Reshaping a Nanobody Interface on the Tellurite Resistance Protein TerB

The target was TerB from Ekhidna, a protein of a family associated with bacterial resistance to tellurite; the chain shown may be one domain of it. The binder was a nanobody, a single antibody domain that touches its target mainly through three loops, CDR1, CDR2 and CDR3. Every structure and every effect on binding described here was computed by a structure prediction model, and none was measured in a laboratory.

Target sequence: MKDVVKFRALIGIAQADGDFDSAEKEFIRNLAELEGLSMKELKELLQTADKTGNLVKDLDFDDKIDILTYMVKLMKIDGKVLISEIKFCEKVARGLGFEEKSIGFLSGIIEGNPTDTPNFGSIKHRMRKYIIE
Starting binder sequence: DVQLVESGGGLVQPGGSLRLSCAASESISSIYLLAWYRQGPGEQRELVAVILSEGSTYYADSVKGRFTISRDNAKNMVYLLMSNLRPEDTAVYYCNRGDEGPWGQGTQVTVSS

The predicted pose of the binder on its target:
């Protein structure tokens, strides 16, 4: 998930309610590091997000699943549970058009092992039932 | 503020099971997040299980597959079913509605042969 468009959409969702707090910023920074986005690229995205409008409409279904899958992987990477990370992942799920409980589903099937790659085929199929109509 | 009172702890052999209970002084139906924490000897309190009002659950890796959190809104109860207990599960267990106080007295779980 190092696609700049996906990060721009993620930042846009985080800022949309005007409550883009330090825990959310730290999470996005860690995700960028995990996915190989440079700090220069991330800083530019953070500075321009207000000006780019709603980029969620530019994401296809695969993009949305990719975003959520790697966010949940990061949430679980150290084997701990943090309430702030649960809340942020749910905020992004709703912003992408999924029920918040989809994060609980993903958390149950995604392992936090840093070397594991999520099984996107199975995840994509099963996530369809969480789409907000 | 809602008061949360923990009970059901005790001494148990390795591999055993216990069910912890958390009784709320008020309705929990409007409480979005309820959680179990534990604190071992000389350790910081750690979050072990979370249940959201919509039913989603989250677990620390150290207890995943062995512990089950549940809530009964009609009875104003939160439960932690602990299976296949290990000596490292020995701790005082606390129920809370987040990371914030106030904290109850907790309930002691001791896993010893």
């Amino acid at each position: 998930m190092k696609d700049v468009v996906k990060f721009r959409a993620l930042i846009g969702i985080a800022q949309a309610d005007g409550d883009f707090d330090s825990a959310e910023k730290e999470f996005i920074r860690n995700l960028a590091e995990l996915e190989g986005l440079s700090m220069k690229e991330l800083k530019e995205l953070l500075q321009t997000a207000d000006k780019t409008g709603n980029l969620v409409k530019d994401l296809d279904f695969d993009d949305k699943i990719d975003i959520l899958t790697y966010m949940v992987k990061l949430m679980k990477i150290d084997g701990k549970v943090l309430i702030s990370e649960i809340k942020f992942c749910e905020k992004v799920a709703r912003g992408l058009g999924f029920e918040e409980k989809s994060i609980g589903f993903l958390s149950g099937i995604i392992e936090g092992n840093p070397t594991d790659t999520p099984n996107f085929g199975s995840i994509k199929h099963r996530m369809r039932k969480y789409i907000i109509e | 503020d809602v008061q949360l009172v923990e009970s059901g702890g005790g001494l148990v052999q390795p591999g055993g099971s216990l069910r912890l209970s958390c009784a709320a002084s008020e309705s929990i139906s409007s409480i979005y997040l309820l959680a179990w924490y534990r604190q071992g000897p000389g350790e910081q309190r750690e979050l072990v299980a979370v249940i959201l009002s919509e039913g989603s659950t989250y677990y620390a890796d150290s207890v995943k597959g062995r512990f089950t959190i549940s809530r009964d809104n009609a009875k104003n109860m939160v439960y932690l079913l602990m299976s296949n207990l290990r000596p490292e599960d020995t701790a005082v267990y606390y129920c809370n509605r987040g990371d914030e106080g106030p904290w109850g007295q907790g309930t002691q779980v001791t896993v010893s042969s």

Residues are numbered sequentially along each chain, not by an antibody scheme. The target's site was mostly helical. Its center was greasy, with M75, I83, I86 and I103 on helices and V81 in a loop. Around this lay charged residues, the basic K76, K87 and K101 and the acidic E90 and E100, while G79, G104, S107 and G108 offered little side chain.

In the starting model, the binder's Y58 in CDR2 covered the target's M75, I86, I103, G104 and S107 and hydrogen-bonded to the backbone of G104. The binder's L33 in CDR1 and framework L47 rested against I83, L47 also touching V81, and V50 in CDR2 met I86. Y32 in CDR1 hydrogen-bonded to E90. The binder's E54 contacted K101 but sat near E90, a like charge, and its K64 sat near K76, another. D61 paired with G79, backbone to backbone. This binder was the first parent sequence.

The first candidate carried two replacements, L to W at position 52 and Y to E at position 59, both in CDR2. This variant was predicted to show far weaker binding than the parent sequence, which was kept. In the parent, L52 made only slight contact with the target's I86 and E90, and Y59 only brushed V81. The model gave the variant no dependable placement. Tryptophan's bulk may have been hard to fit at position 52, but the two changes were not separated.

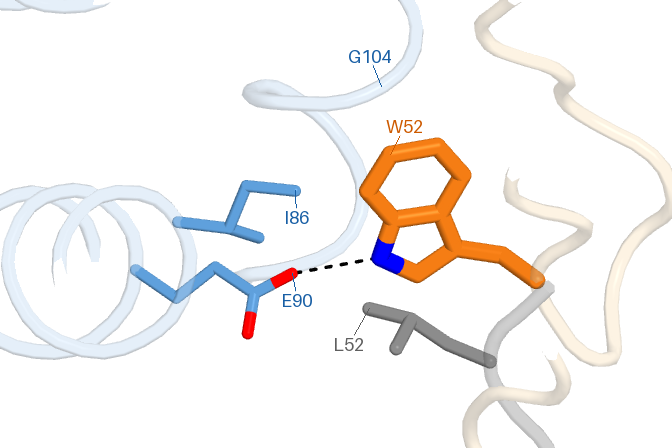
Close-up of L to W at position 52, with the old side chain gray, the new one orange, and the target's I86, E90 and G104 blue. These views use one predicted model apiece and draw its polar contacts as dashes; the discussion ignores those that don't recur across predictions.

The next candidate combined S to T at position 56 with Y to I at position 58. All told, this variant was predicted to bind the target far more weakly, and the parent sequence stayed in place. The binder's S56 had lain lightly against K101 and G104, whereas Y58 had been its broadest contact. Isoleucine is greasy but has neither an aromatic ring nor a hydroxyl, which may explain the loss, though the threonine could have contributed.

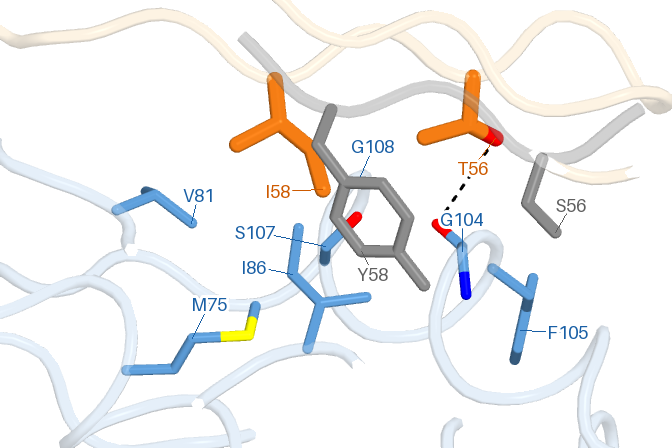
Close-up of Y to I at position 58 and S to T at position 56, with the target's M75, V81, I86, G104, F105, S107 and G108.

Another candidate had a single replacement, L to F at position 52. Introducing it was predicted to lower binding to the target sharply, so the parent sequence was retained. The leucine's light contact with the target's I86 and E90 was replaced by no pose that could be trusted. Phenylalanine is larger than leucine, and its size may have been the difficulty.

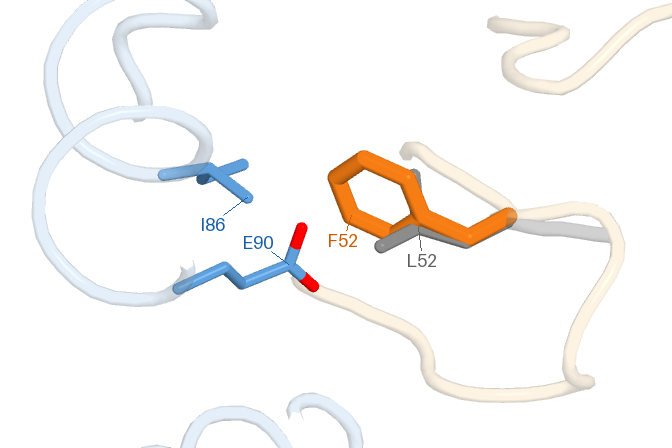
Close-up of L to F at position 52, laid onto the earlier pose, with the target's I86 and E90.

The candidate after that paired L to T at position 33, in CDR1, with G to R at position 98, in CDR3. As long as both were included, the binder was expected to underperform the parent sequence by a wide margin, and neither was adopted. L33 had rested on the target's I83, and G98 had grazed the same residue. Threonine offers less greasy surface to an isoleucine, while arginine brings bulk and charge; either may have done the damage.

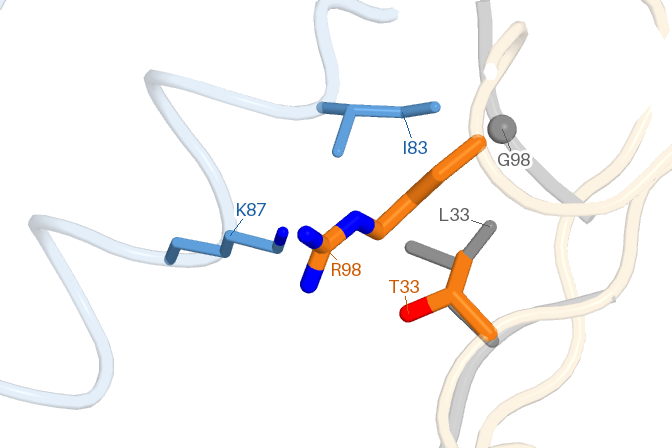
Close-up of G to R at position 98 and L to T at position 33, laid onto the earlier pose, with the target's I83 and K87.

It was through A to L at position 35, in CDR1, that the binder was modified next, and its predicted affinity for the target fell steeply. The parent sequence therefore remained as it was. A35 had no lasting contact with the target, and the variant's placement was too uncertain to show a new one. The contacts do not explain this result.

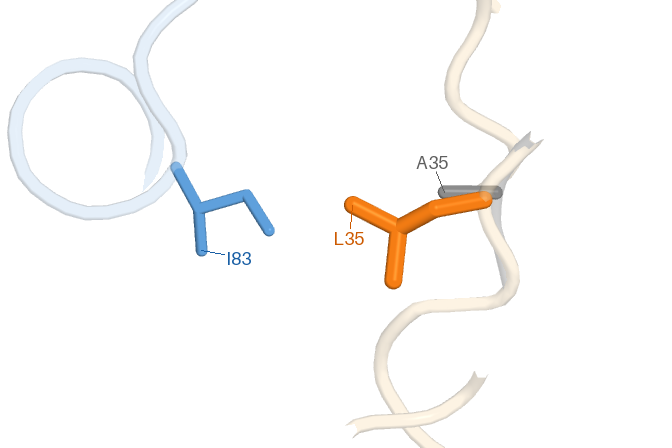
Close-up of A to L at position 35, laid onto the earlier pose, with the target's I83.

A further candidate carried S to N at position 56. Following this replacement, the modelled complex with the target was far less stable, and serine was kept. The parent's S56 had only skimmed the target's K101 and G104. Asparagine is also polar but somewhat larger, so limited room is a possible reason, although such slight contacts hardly account for so large an effect.

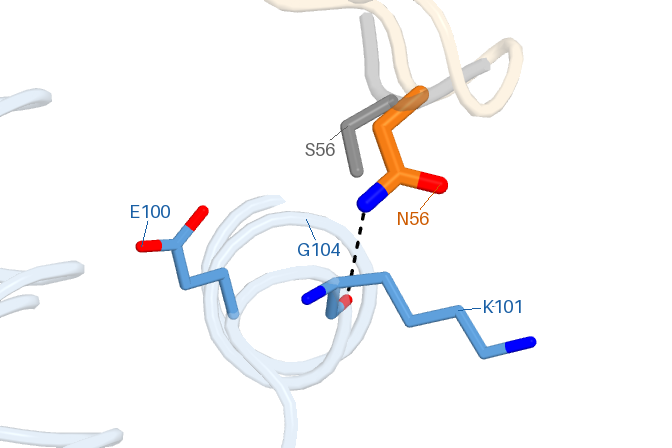
Close-up of S to N at position 56, with the target's E100, K101 and G104.

Position 52 was then changed again, this time from L to R. The variant was expected to show much weaker binding than the parent sequence, which again went forward unchanged. On charge alone, arginine might have been thought to suit the target's E90, which L52 lightly touched along with I86. No reliable pose emerged, however, and the contacts do not say why; the side chain's length may have outweighed its charge.

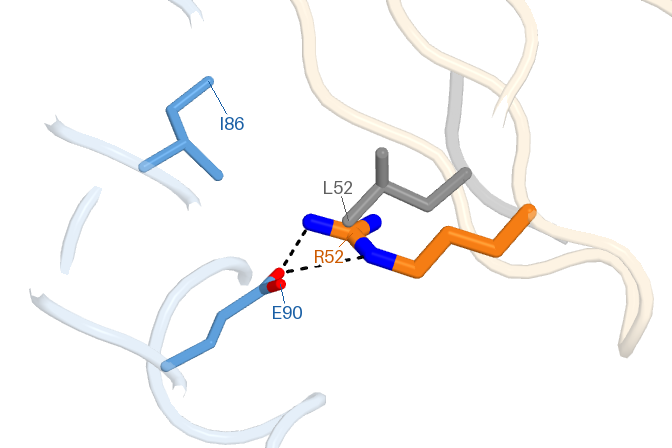
Close-up of L to R at position 52, with the target's I86 and E90.

Y to E at position 58 came next. All told, this variant was predicted to bind the target far more weakly, and tyrosine was retained. The parent's Y58 had spread over the target's M75, I86, I103, G104 and S107, with a hydrogen bond to the backbone of G104. A negatively charged side chain is poorly suited to so greasy a surface, which probably contributed to the loss of a credible pose.

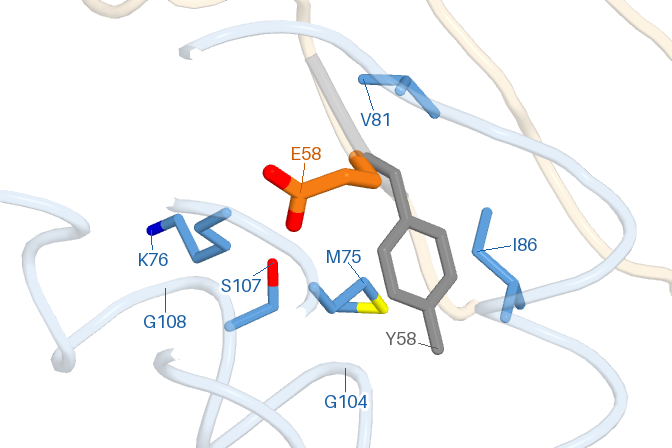
Close-up of Y to E at position 58, laid onto the earlier pose, with the target's M75, K76, V81, I86, G104, S107 and G108.

The following candidate joined Y to H at position 32 with S to I at position 56. Introducing the pair was predicted to lower binding to the target severely, and the parent sequence was not altered. Y32 had hydrogen-bonded to the target's E90, and S56 had made faint contact with K101 and G104. Losing the tyrosine's bond may have mattered, but the greasy isoleucine arrived at the same time, so the cause stays open.

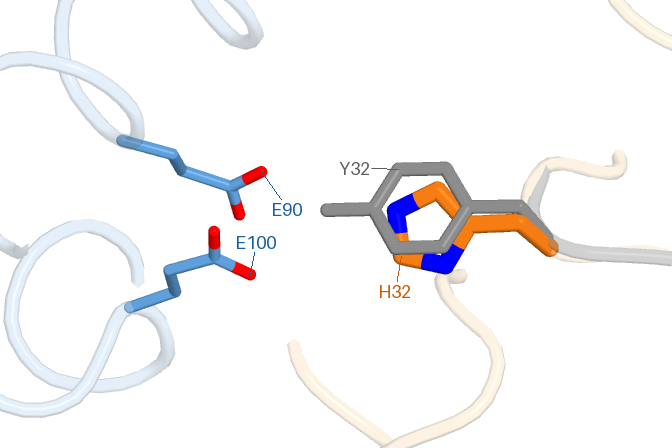
Close-up of Y to H at position 32, laid onto the earlier pose, with the target's E90 and E100.

V to W at position 50 was then tried together with G to V at position 98. As long as both were included, the binder was expected to fall far short of the parent sequence, so both were set aside. The parent's V50 had fitted against the target's I86, and G98 had lain near I83. Both new side chains were larger, and crowding is a plausible reason, though the model did not show which one was at fault.

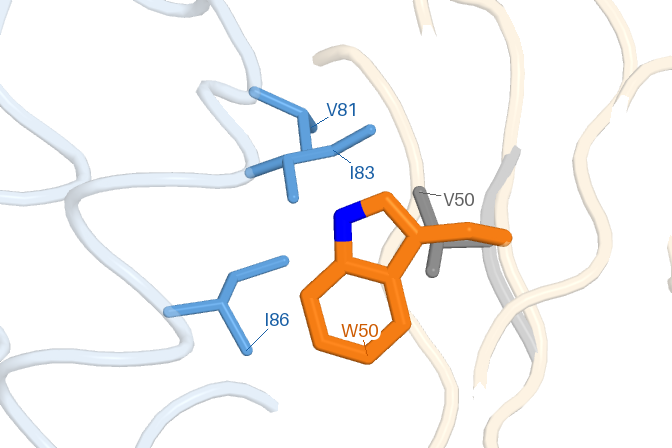
Close-up of V to W at position 50, laid onto the earlier pose, with the target's V81, I83 and I86.

It was through G to Y at position 98 alone that the binder was modified in the next candidate, and its predicted affinity for the target dropped by a wide margin. Glycine stayed in the parent sequence. It has no side chain beyond a hydrogen, and it had only a slight contact with the target's I83. Tyrosine put a large ring there, and the added bulk may have been unwelcome.

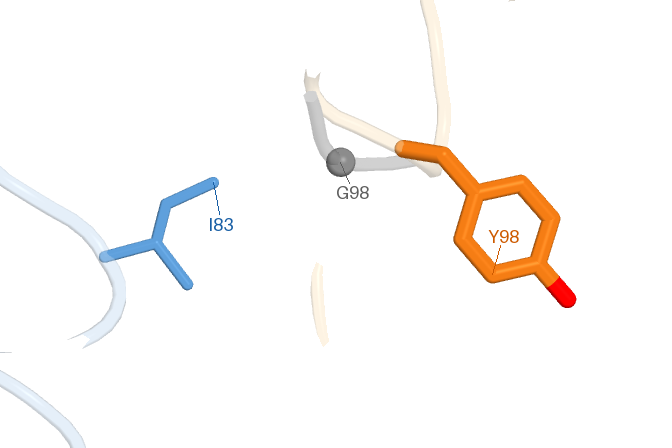
Close-up of G to Y at position 98, laid onto the earlier pose, with the target's I83.

Another double candidate carried E to F at position 54 and S to K at position 56. Following these replacements, the modelled complex was far less stable, and the parent sequence was kept. E54 had contacted the target's K101 while lying near the like-charged E90; S56 had just reached K101 and G104. Phenylalanine removed one negative charge near E90, but lysine brought a positive charge towards K101, and that repulsion may have counted against the pair.

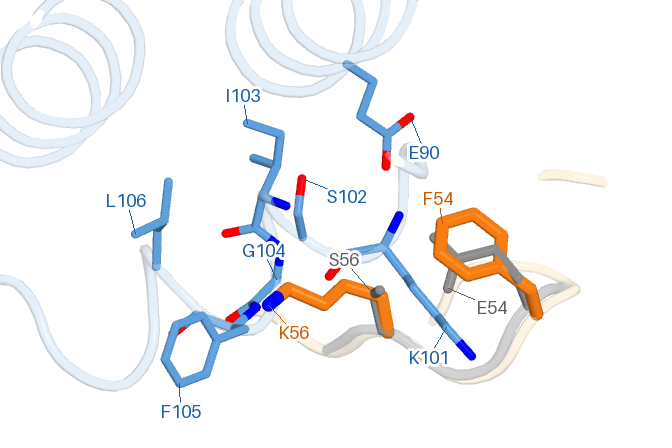
Close-up of E to F at position 54 and S to K at position 56, laid onto the earlier pose, with the target's E90, K101, S102, I103, G104, F105 and L106.

Position 58 was next changed from Y to G. This variant was predicted to show far weaker binding than the parent sequence, which kept its tyrosine. Glycine could supply neither the broad contact with the target's M75, I86, I103, G104 and S107 nor the side-chain hydrogen bond to G104's backbone. Their removal is the likeliest reason that no firm pose was found.

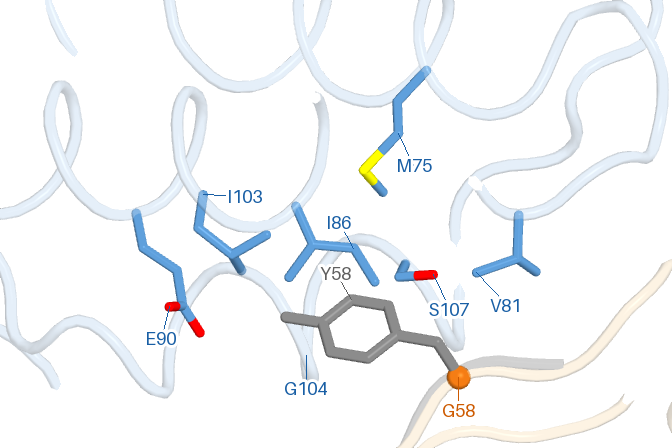
Close-up of Y to G at position 58, laid onto the earlier pose, with the target's M75, V81, I86, E90, I103, G104 and S107.

The candidate that followed carried L to N at position 52. All told, this variant was predicted to bind the target more strongly, and N52 entered the parent sequence. Where leucine had only touched the target's I86 and E90, asparagine hydrogen-bonded to E90. A polar side chain of modest size probably suited this acidic neighbor better. Elsewhere, the binder's L33 now also reached K87, V50 also reached I83, and E54 lay near E100 instead of E90, still a like charge.

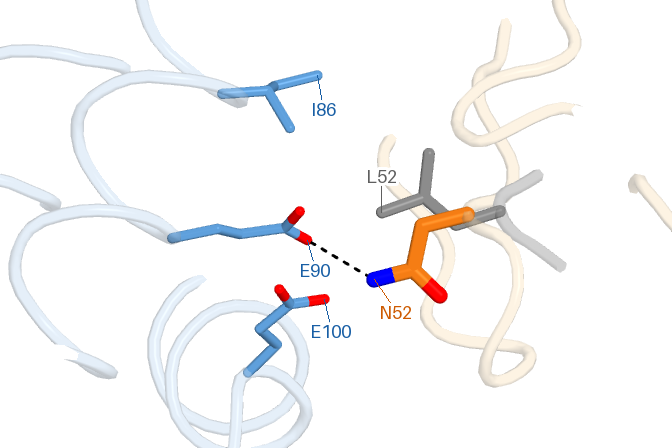
Close-up of L to N at position 52, with the target's I86, E90 and E100.

On this new parent, L to Y at position 33 was combined with T to E at position 57. Introducing the two was predicted to raise binding to the target, and both were carried forward. L33 had lain against the target's I83, I86 and K87; Y33 kept all three and added contact and a hydrogen bond with E90. That combination of ring and hydroxyl probably helped, though the pair was not separated. E57, like T57, barely met G104. In exchange, the binder's Y32 lost its bond to E90, and D99 its contact with I83.

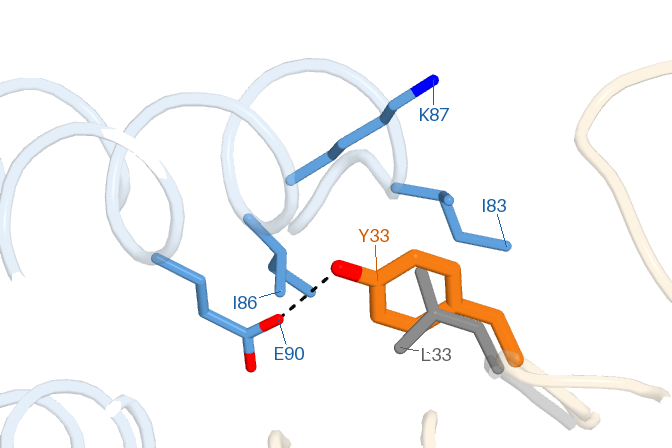
Close-up of L to Y at position 33, with the target's I83, I86, K87 and E90.

A to L at position 35 was then tried again, now with E to T at position 57. As long as both were included, the binder was expected to track the parent sequence closely, so the parent was left as it stood. L35 rested on the target's I83, which A35 had only brushed, and D99 regained its contact there. But V50 lost its own contact with I83, and T57 had no lasting contact. These gains and losses may have offset one another.

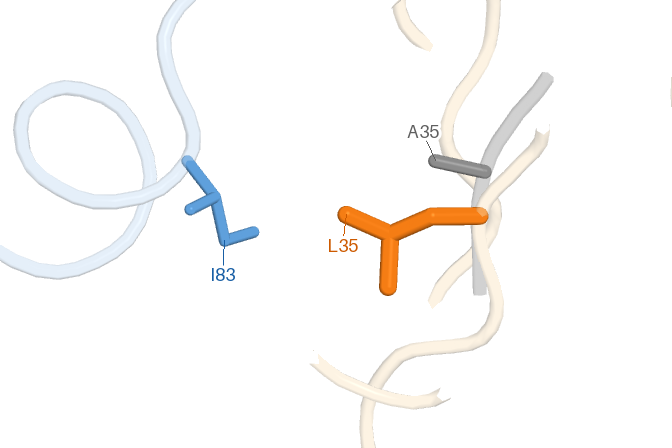
Close-up of A to L at position 35, with the target's I83.

The best design overall was thus the parent sequence with Y33, N52 and E57, predicted to bind far more strongly than the starting binder.

Final binder sequence: DVQLVESGGGLVQPGGSLRLSCAASESISSIYYLAWYRQGPGEQRELVAVINSEGSEYYADSVKGRFTISRDNAKNMVYLLMSNLRPEDTAVYYCNRGDEGPWGQGTQVTVSS

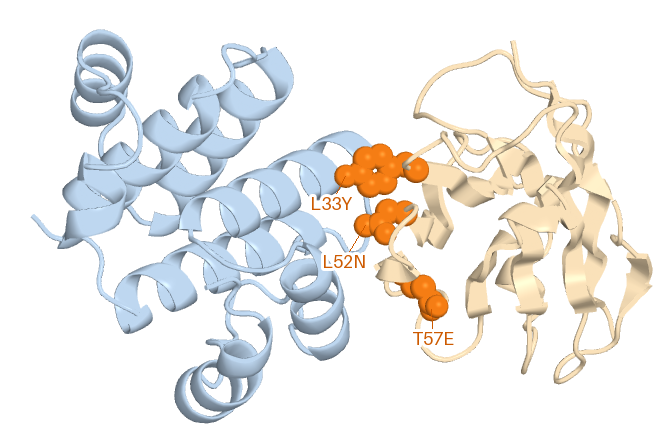
The whole final complex, with the target pale blue, the binder pale orange, and the side chains that differ from the start shown as orange spheres.

For this target, the predictions favor a binder that covers the greasy helical surface and also satisfies the acidic E90. Position 58 carried the widest contact and called for tyrosine: isoleucine, glutamate and glycine all fared far worse, although isoleucine was tested only alongside another change. In the final model, Y58 also hydrogen-bonded to E90. Position 33 favored a side chain both greasy and able to hydrogen-bond, as tyrosine is, with the caution that it arrived together with E57. Position 52 favored the compact, polar asparagine over tryptophan, phenylalanine or arginine, so an opposite charge near E90 was not enough.

The binder's V50 and L47 supplied smaller greasy contacts with I83, alongside I86 and V81 respectively, and D61 held G79 through the backbone. In the final model, Y32 hydrogen-bonded to E100 and K64 to the backbone of G108. Bulk at position 98 is best avoided, since tyrosine alone was sharply unfavorable there. Position 56 is best left as serine, though only asparagine was tested by itself. Leucine at position 35 depended on its setting: it was harmful in the starting binder but roughly neutral later, in company with T57. Finally, E54 still lay near the like-charged E100, and no replacement there was tested alone, so whether that position could be improved remains open.